A helical minibinder against a Pseudomonas TolC family protein

The target was a TolC family protein from Pseudomonas aeruginosa, or possibly one domain of it. The site in question was a helical surface where nonpolar side chains lay among charged and polar ones.

The target sequence was: LKSARDAKGLRDQRTYVPRKRSESPMSKSFGKGRRMARCTAQAKWSADAMQRDIRRQLQNLFDNGDTLRWREQSLTQQVTESEQVGELYREQFEVGRRDVIDLLNVQRERFEAERQLINLRIERKRIEYRAAAQVGLLGPLLENRLNHGS

The starting binder, a 70-residue minibinder with two helices, was: MTKEILRELLEELEDSRRKLEEWRKFIEEKLESNDNDEPDKEELREILRDVNEQLKQVDEEIAEIKRKLQ

The site's nonpolar residues included F93, V100, I101, L103, L104, F111, I118 and I122. Alongside them were acidic E83, E94 and E114, basic R90, R110, R115, R121 and K125, and uncharged Q107 and Y129. All the structures and outcomes here were computed from predicted interfaces, and none was measured. Each design was made from the best one so far, the reference, and compared with it. The first reference was the starting binder, which could not be placed on the target with confidence.

After M1Y, the predicted affinity for the target was about the same. The swap put an aromatic ring in place of the flexible methionine in the binder's N-terminal loop. Neither version had a reliable position on the target, so there were no contacts to compare, and the starting binder remained the reference.

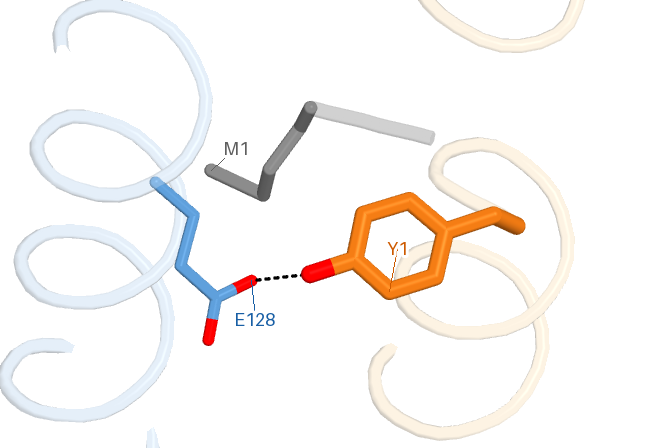
M1Y is shown with target E128 and the old binder laid onto the new pose, with the old side chain gray, the new one orange and target residues blue, as in all the close-ups. In every panel, a dashed line is a polar contact in that particular model; the text follows the consensus of the predictions, so the two can differ.

I27K rendered the binder less potent at binding the target in the prediction, and was dropped. With the docking still uncertain, no contact accounted for the loss. One possibility was that this helix 1 isoleucine helped hold the binder's helices together, a job for which a charged lysine is poorly suited.

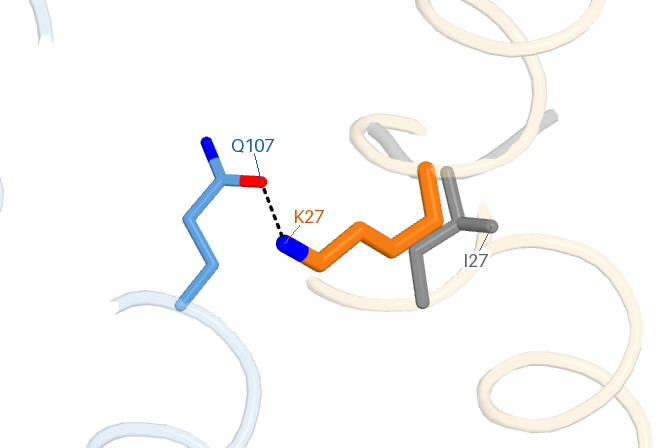
I27K is shown with target Q107, the old binder superimposed on the new pose.

For the variant with E12W and K30M, binding was expected to be weaker than the reference's. Both swaps traded a charged residue on helix 1 for a nonpolar one, and the extra hydrophobic surface did not settle the binder onto the target. The loss could not be assigned to either swap, and neither was kept.

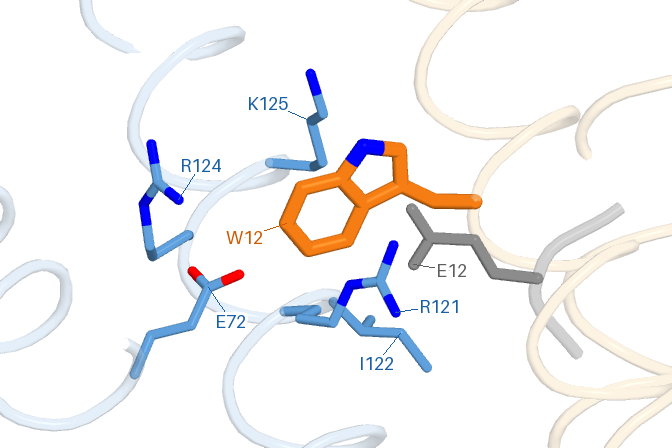
E12W is shown with target E72, R121, I122, R124 and K125.

After E12L alone, the computed affinity was essentially unchanged. Leucine removed the same negative charge with less bulk than tryptophan, and the placement stayed unresolved. Losing that charge therefore seemed insufficient to explain the previous result, which left the large ring, K30M or their combination as candidates. The reference kept its glutamate.

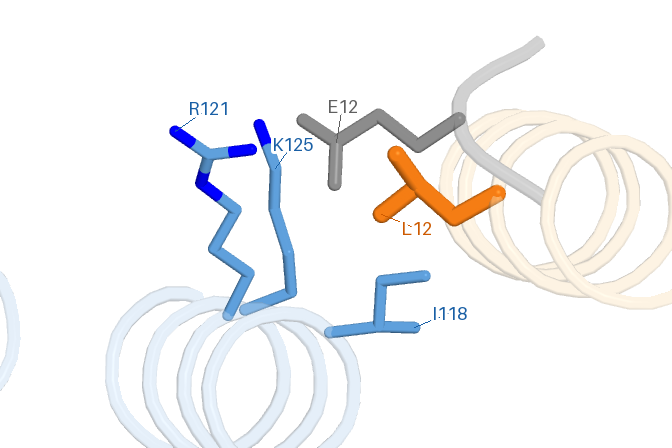
E12L is shown with target I118, R121 and K125.

Q54Y made the binder neither more nor less potent in the model. Tyrosine often serves interfaces well, since it can both pack and hydrogen bond, but at this point on helix 2 it produced no credible binding mode. It was not carried forward.

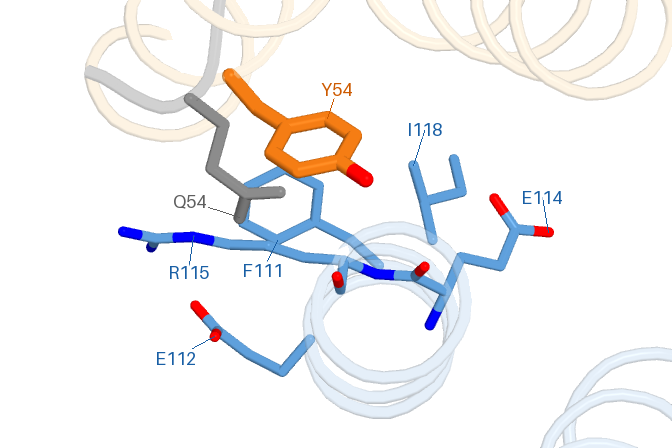
Q54Y is shown with target F111, E112, E114, R115 and I118.

For the E43P variant, expected binding was on par with the reference's, and the reference stood. Proline lacks a backbone amide hydrogen and usually disturbs a helix, though less so near its start, where this residue sat in helix 2. A tie between two uncertainly docked binders said little about whether the helix tolerated it.

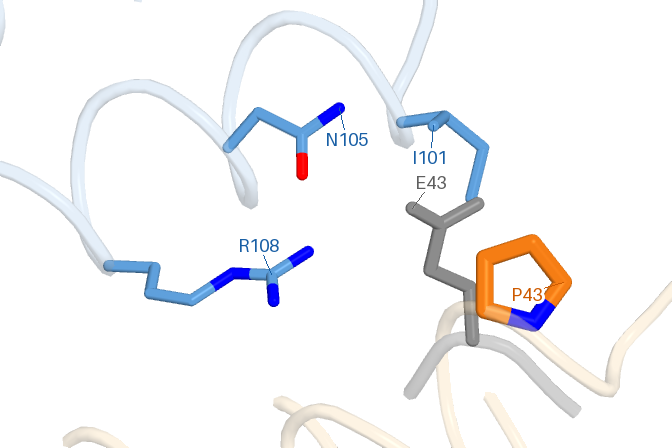
E43P is shown with target I101, N105 and R108.

After W23G, the predicted affinity was lower, so the tryptophan stayed. The swap removed a large aromatic surface from helix 1 and left a residue that favors helices poorly. Either effect could have mattered, and there was no dependable complex to distinguish them.

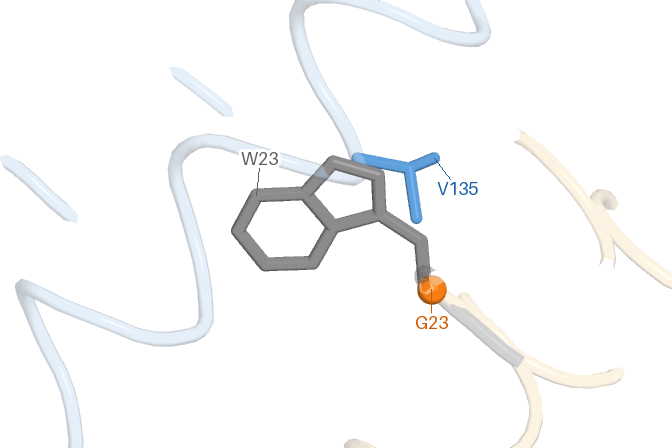
W23G is shown with target V135, the old binder overlaid on the new pose.

D50A left the binder's modelled potency about where it was. Alanine generally suits the middle of a helix better than aspartate does, but this change to helix 2 left the binding position as unclear as before. The swap was set aside.

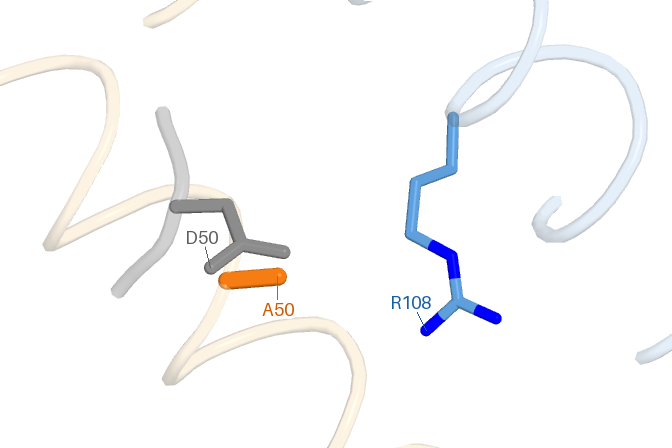
D50A is shown with target R108.

For E12R, binding was expected to roughly match the reference's. The charge reversal on helix 1 gave no trustworthy placement and was not kept. Glutamate, leucine and arginine had now performed alike at position 12, suggesting that charge there mattered little while the binder lacked a defined seat.

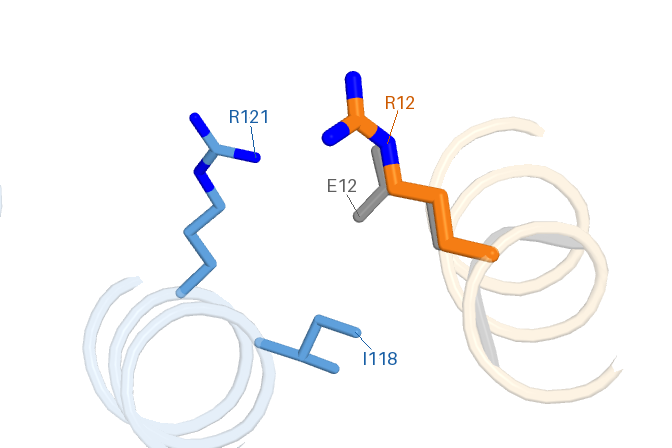
E12R is shown with target I118 and R121, the old binder laid onto the new pose.

After D40N and E61D together, the computed affinity was again about the same. These were conservative swaps on helix 2, one removing a charge and the other shortening an acidic side chain. The complex remained too uncertain to read, and the starting binder was still the reference.

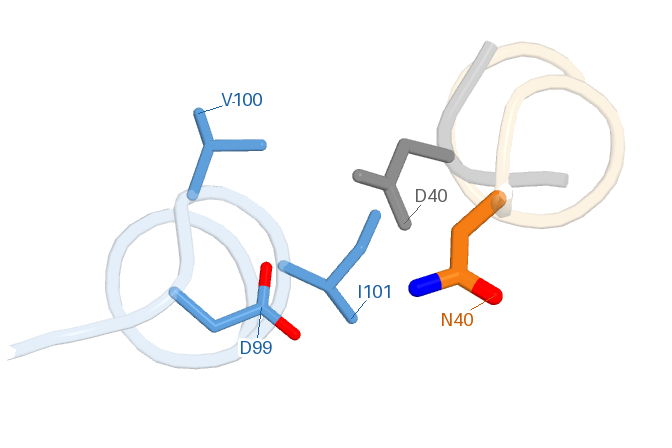
D40N is shown with target D99, V100 and I101.

S16H rendered the binder far more potent in the prediction, and this design became the reference. Where the serine version had no settled position, the histidine on helix 1 now lay against target F111, E114, R115 and I118 and formed a hydrogen bond to E114. An imidazole ring reaches farther than a serine hydroxyl, and it offers both a flat face for nonpolar neighbors and a donor for a carboxylate. That match to a mixed patch probably helped fix the binder in place.

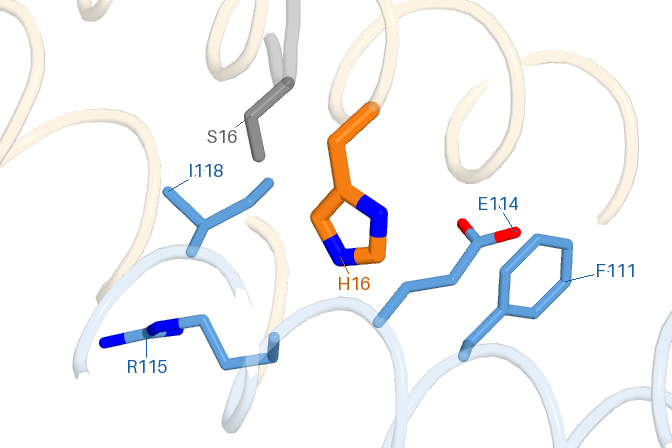
S16H is shown with target F111, E114, R115 and I118.

For the variant adding I47V and E61D, binding was expected to be weaker than the new reference's. On helix 2, valine rested on target L104 as isoleucine had, and binder L44 came to pack there too. Binder E61 had grazed target N119 and I122, whereas the shorter aspartate grazed only N119. These small shifts did not clearly explain the loss or identify the swap responsible, and both were discarded.

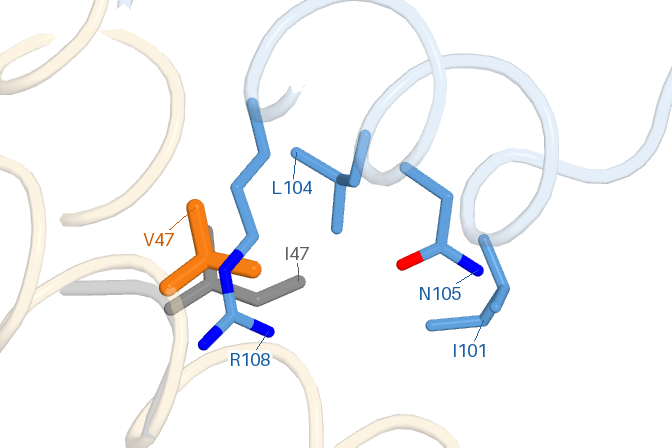
I47V is shown with target I101, L104, N105 and R108.

After P39D, the predicted affinity was much the same. The proline at the start of helix 2 had packed against target V100 and I101, while the aspartate made no consistent contact. That packing apparently contributed little, although the reference retained its proline.

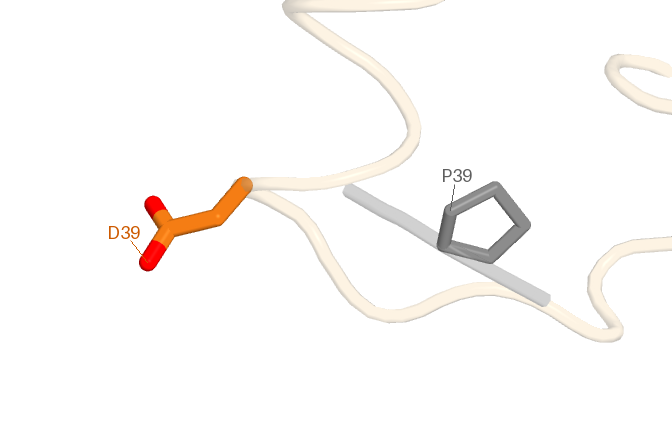
P39D is shown with the old binder laid onto the new pose and no target residue near enough to draw.

I5D made the binder more potent in the model, and joined S16H in the reference. The isoleucine, early in helix 1, had leaned on target K125 without being able to pair with its charge. Aspartate kept the packing and added a salt bridge, and binder E8, a turn along the helix, also bridged to K125. Meanwhile, helix 2 lost a hydrogen bond from Q57 to target R115 and a salt bridge from E64 to target R126. Giving the lysine acidic partners appeared to outweigh those losses.

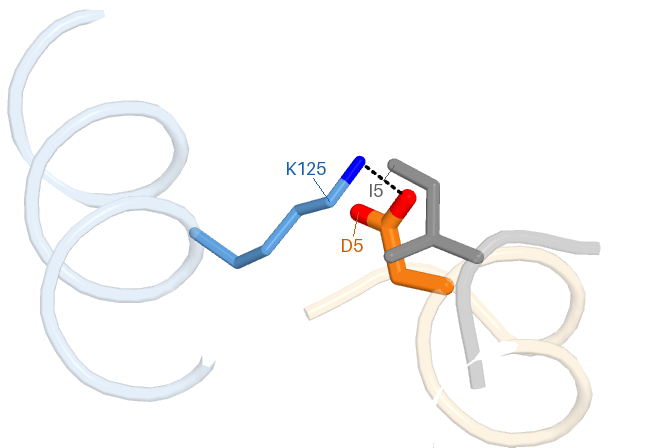
I5D is shown with target K125.

For the N36H variant, expected binding was level with the reference's. The asparagine in the loop between the binder's helices had no persistent partner on the target, and histidine reached target V100. The added contact brought no evident benefit, so the swap was not adopted.

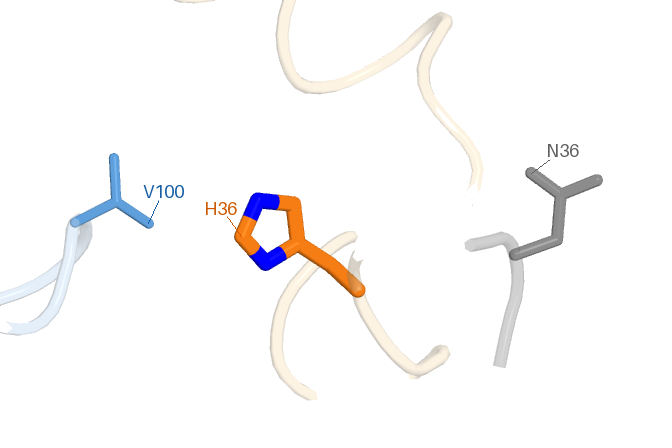
N36H is shown with target V100, the old binder superimposed on the new pose.

After M1V and D40S, the computed affinity was lower, and the pair was rejected. The N-terminal valine kept methionine's contact with target K125 and added Y129, while serine on helix 2 lost the aspartate's glancing contact with target I101. Elsewhere, binder E12 and E38 gained packing on target R121 and I101 respectively, and binder K19 formed a salt bridge with target E83. Against this, binder E8 lost its bridge to K125, H16 came away from target F111, and I27 from target L104. The losses may have counted for more than the gains, but the two swaps could not be separated.

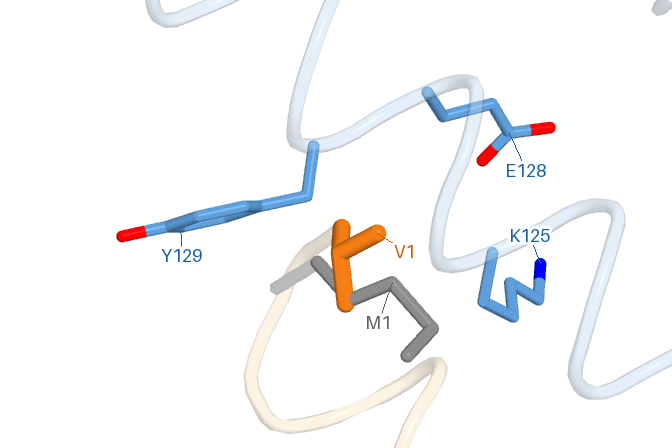
M1V is shown with target K125, E128 and Y129, the old binder overlaid on the new pose.

D40N, this time alone, left the binder neither more nor less potent in the prediction. Asparagine brushed target I101 just as aspartate had, and the reference was unchanged. The negative charge at position 40 thus looked dispensable, although this did not show that the smaller serine had been harmless.

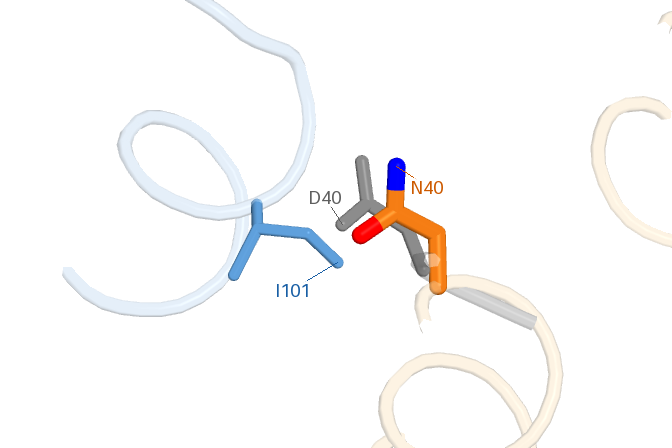
D40N is shown with target I101.

For Q57K, binding was expected to be comparable to the reference's. The glutamine on helix 2 had only skimmed target R115, and lysine placed a positive charge near that arginine. Binder M1 also gained packing on target R126, and binder E12 on target I118. Any repulsion was presumably mild or offset by those contacts, and the swap was not kept.

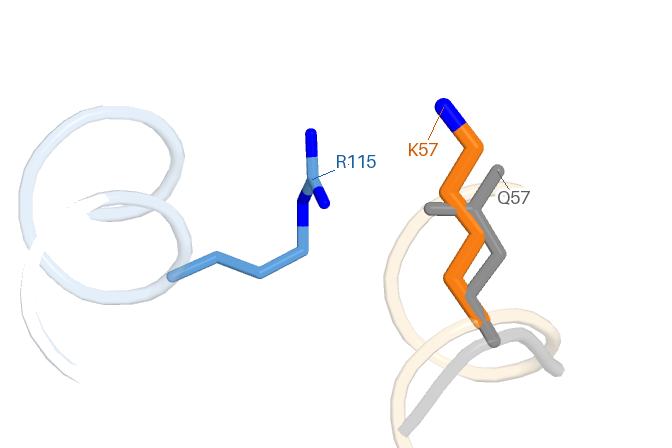
Q57K is shown with target R115.

After I47A and Q57E together, the predicted affinity was much higher, and both entered the reference. The contacts of these helix 2 residues did little to explain it: alanine still sat against target L104, and glutamate had no stable contact where glutamine had skimmed R115. More changed on helix 1. Binder K19 lost its unfavorable proximity to target R110 and formed a salt bridge with E83, while binder F26 moved from target V100 onto R90 and E94. Binder H16 gave up its packing on F111, so that contact was evidently not essential.

The smaller residue at 47 may have let the binder settle differently, or the new acid may have suited the target's nearby positive charge. Neither swap was tested alone, however, and the earlier design with valine at 47 had lost ground, so no simple rule about size followed.

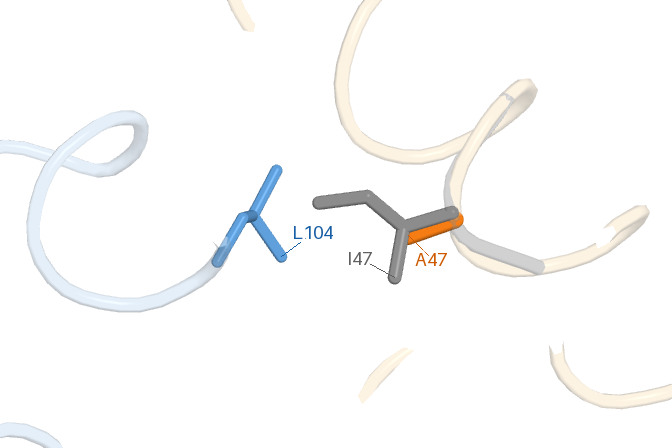
I47A is shown with target L104, the old binder laid onto the new pose.

That design, carrying I5D, S16H, I47A and Q57E, was the best overall. It had a confidently modelled interface and was predicted to bind far better than the starting binder.

Its sequence was: MTKEDLRELLEELEDHRRKLEEWRKFIEEKLESNDNDEPDKEELREALRDVNEQLKEVDEEIAEIKRKLQ

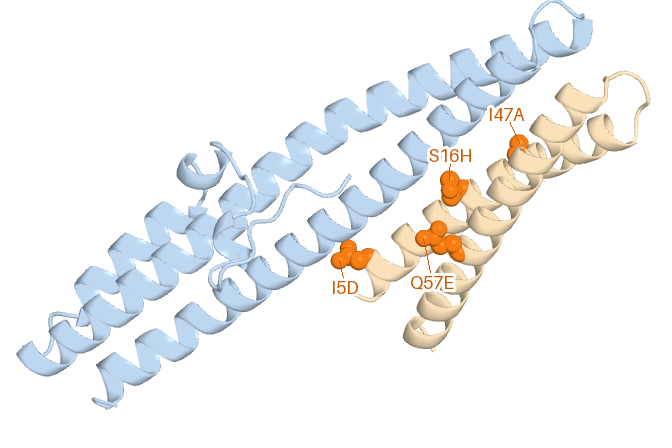
The whole final complex is shown with the target pale blue, the binder pale orange and the side chains that differ from the start as orange spheres.

Taken together, the predictions favored a binder that laid helix 1 along the target's nonpolar residues and paired with the charges beside them. The clearest evidence, from single swaps, was for histidine at binder position 16 and aspartate at 5. The first supplied a polar ring that remained against target E114 and I118, and the second, together with E8, supplied negative charge at target K125.

Other preferences rested mainly on the final model. Binder L9, L13 and L20 provided aliphatic packing on target I122, I118 and F111 respectively. Aromatic rings covered broader patches, with W23 on target L103, L104, Q107 and F111, and F26 on target R90, F93, E94 and L103. Salt bridges called for acids at binder 12 and 61, opposite target R121 and R115, and for lysines at 19, opposite E83 and E114, and at 30, opposite E94. Helix 2 otherwise contributed lightly, with D40 and L44 on target V100 and A47 on L104, and alanine at 47 was supported only in combination with glutamate at 57.

The predictions argued against glycine at 23, lysine at 27 and E12W with K30M, all tested before the binder had a defined position, and against I47V with E61D and M1V with D40S afterwards. They were largely indifferent to packing gained at 36 or lost at 39, near the binder's turn, and favored instead side chains on helix 1 whose shape and charge matched the target residues they faced.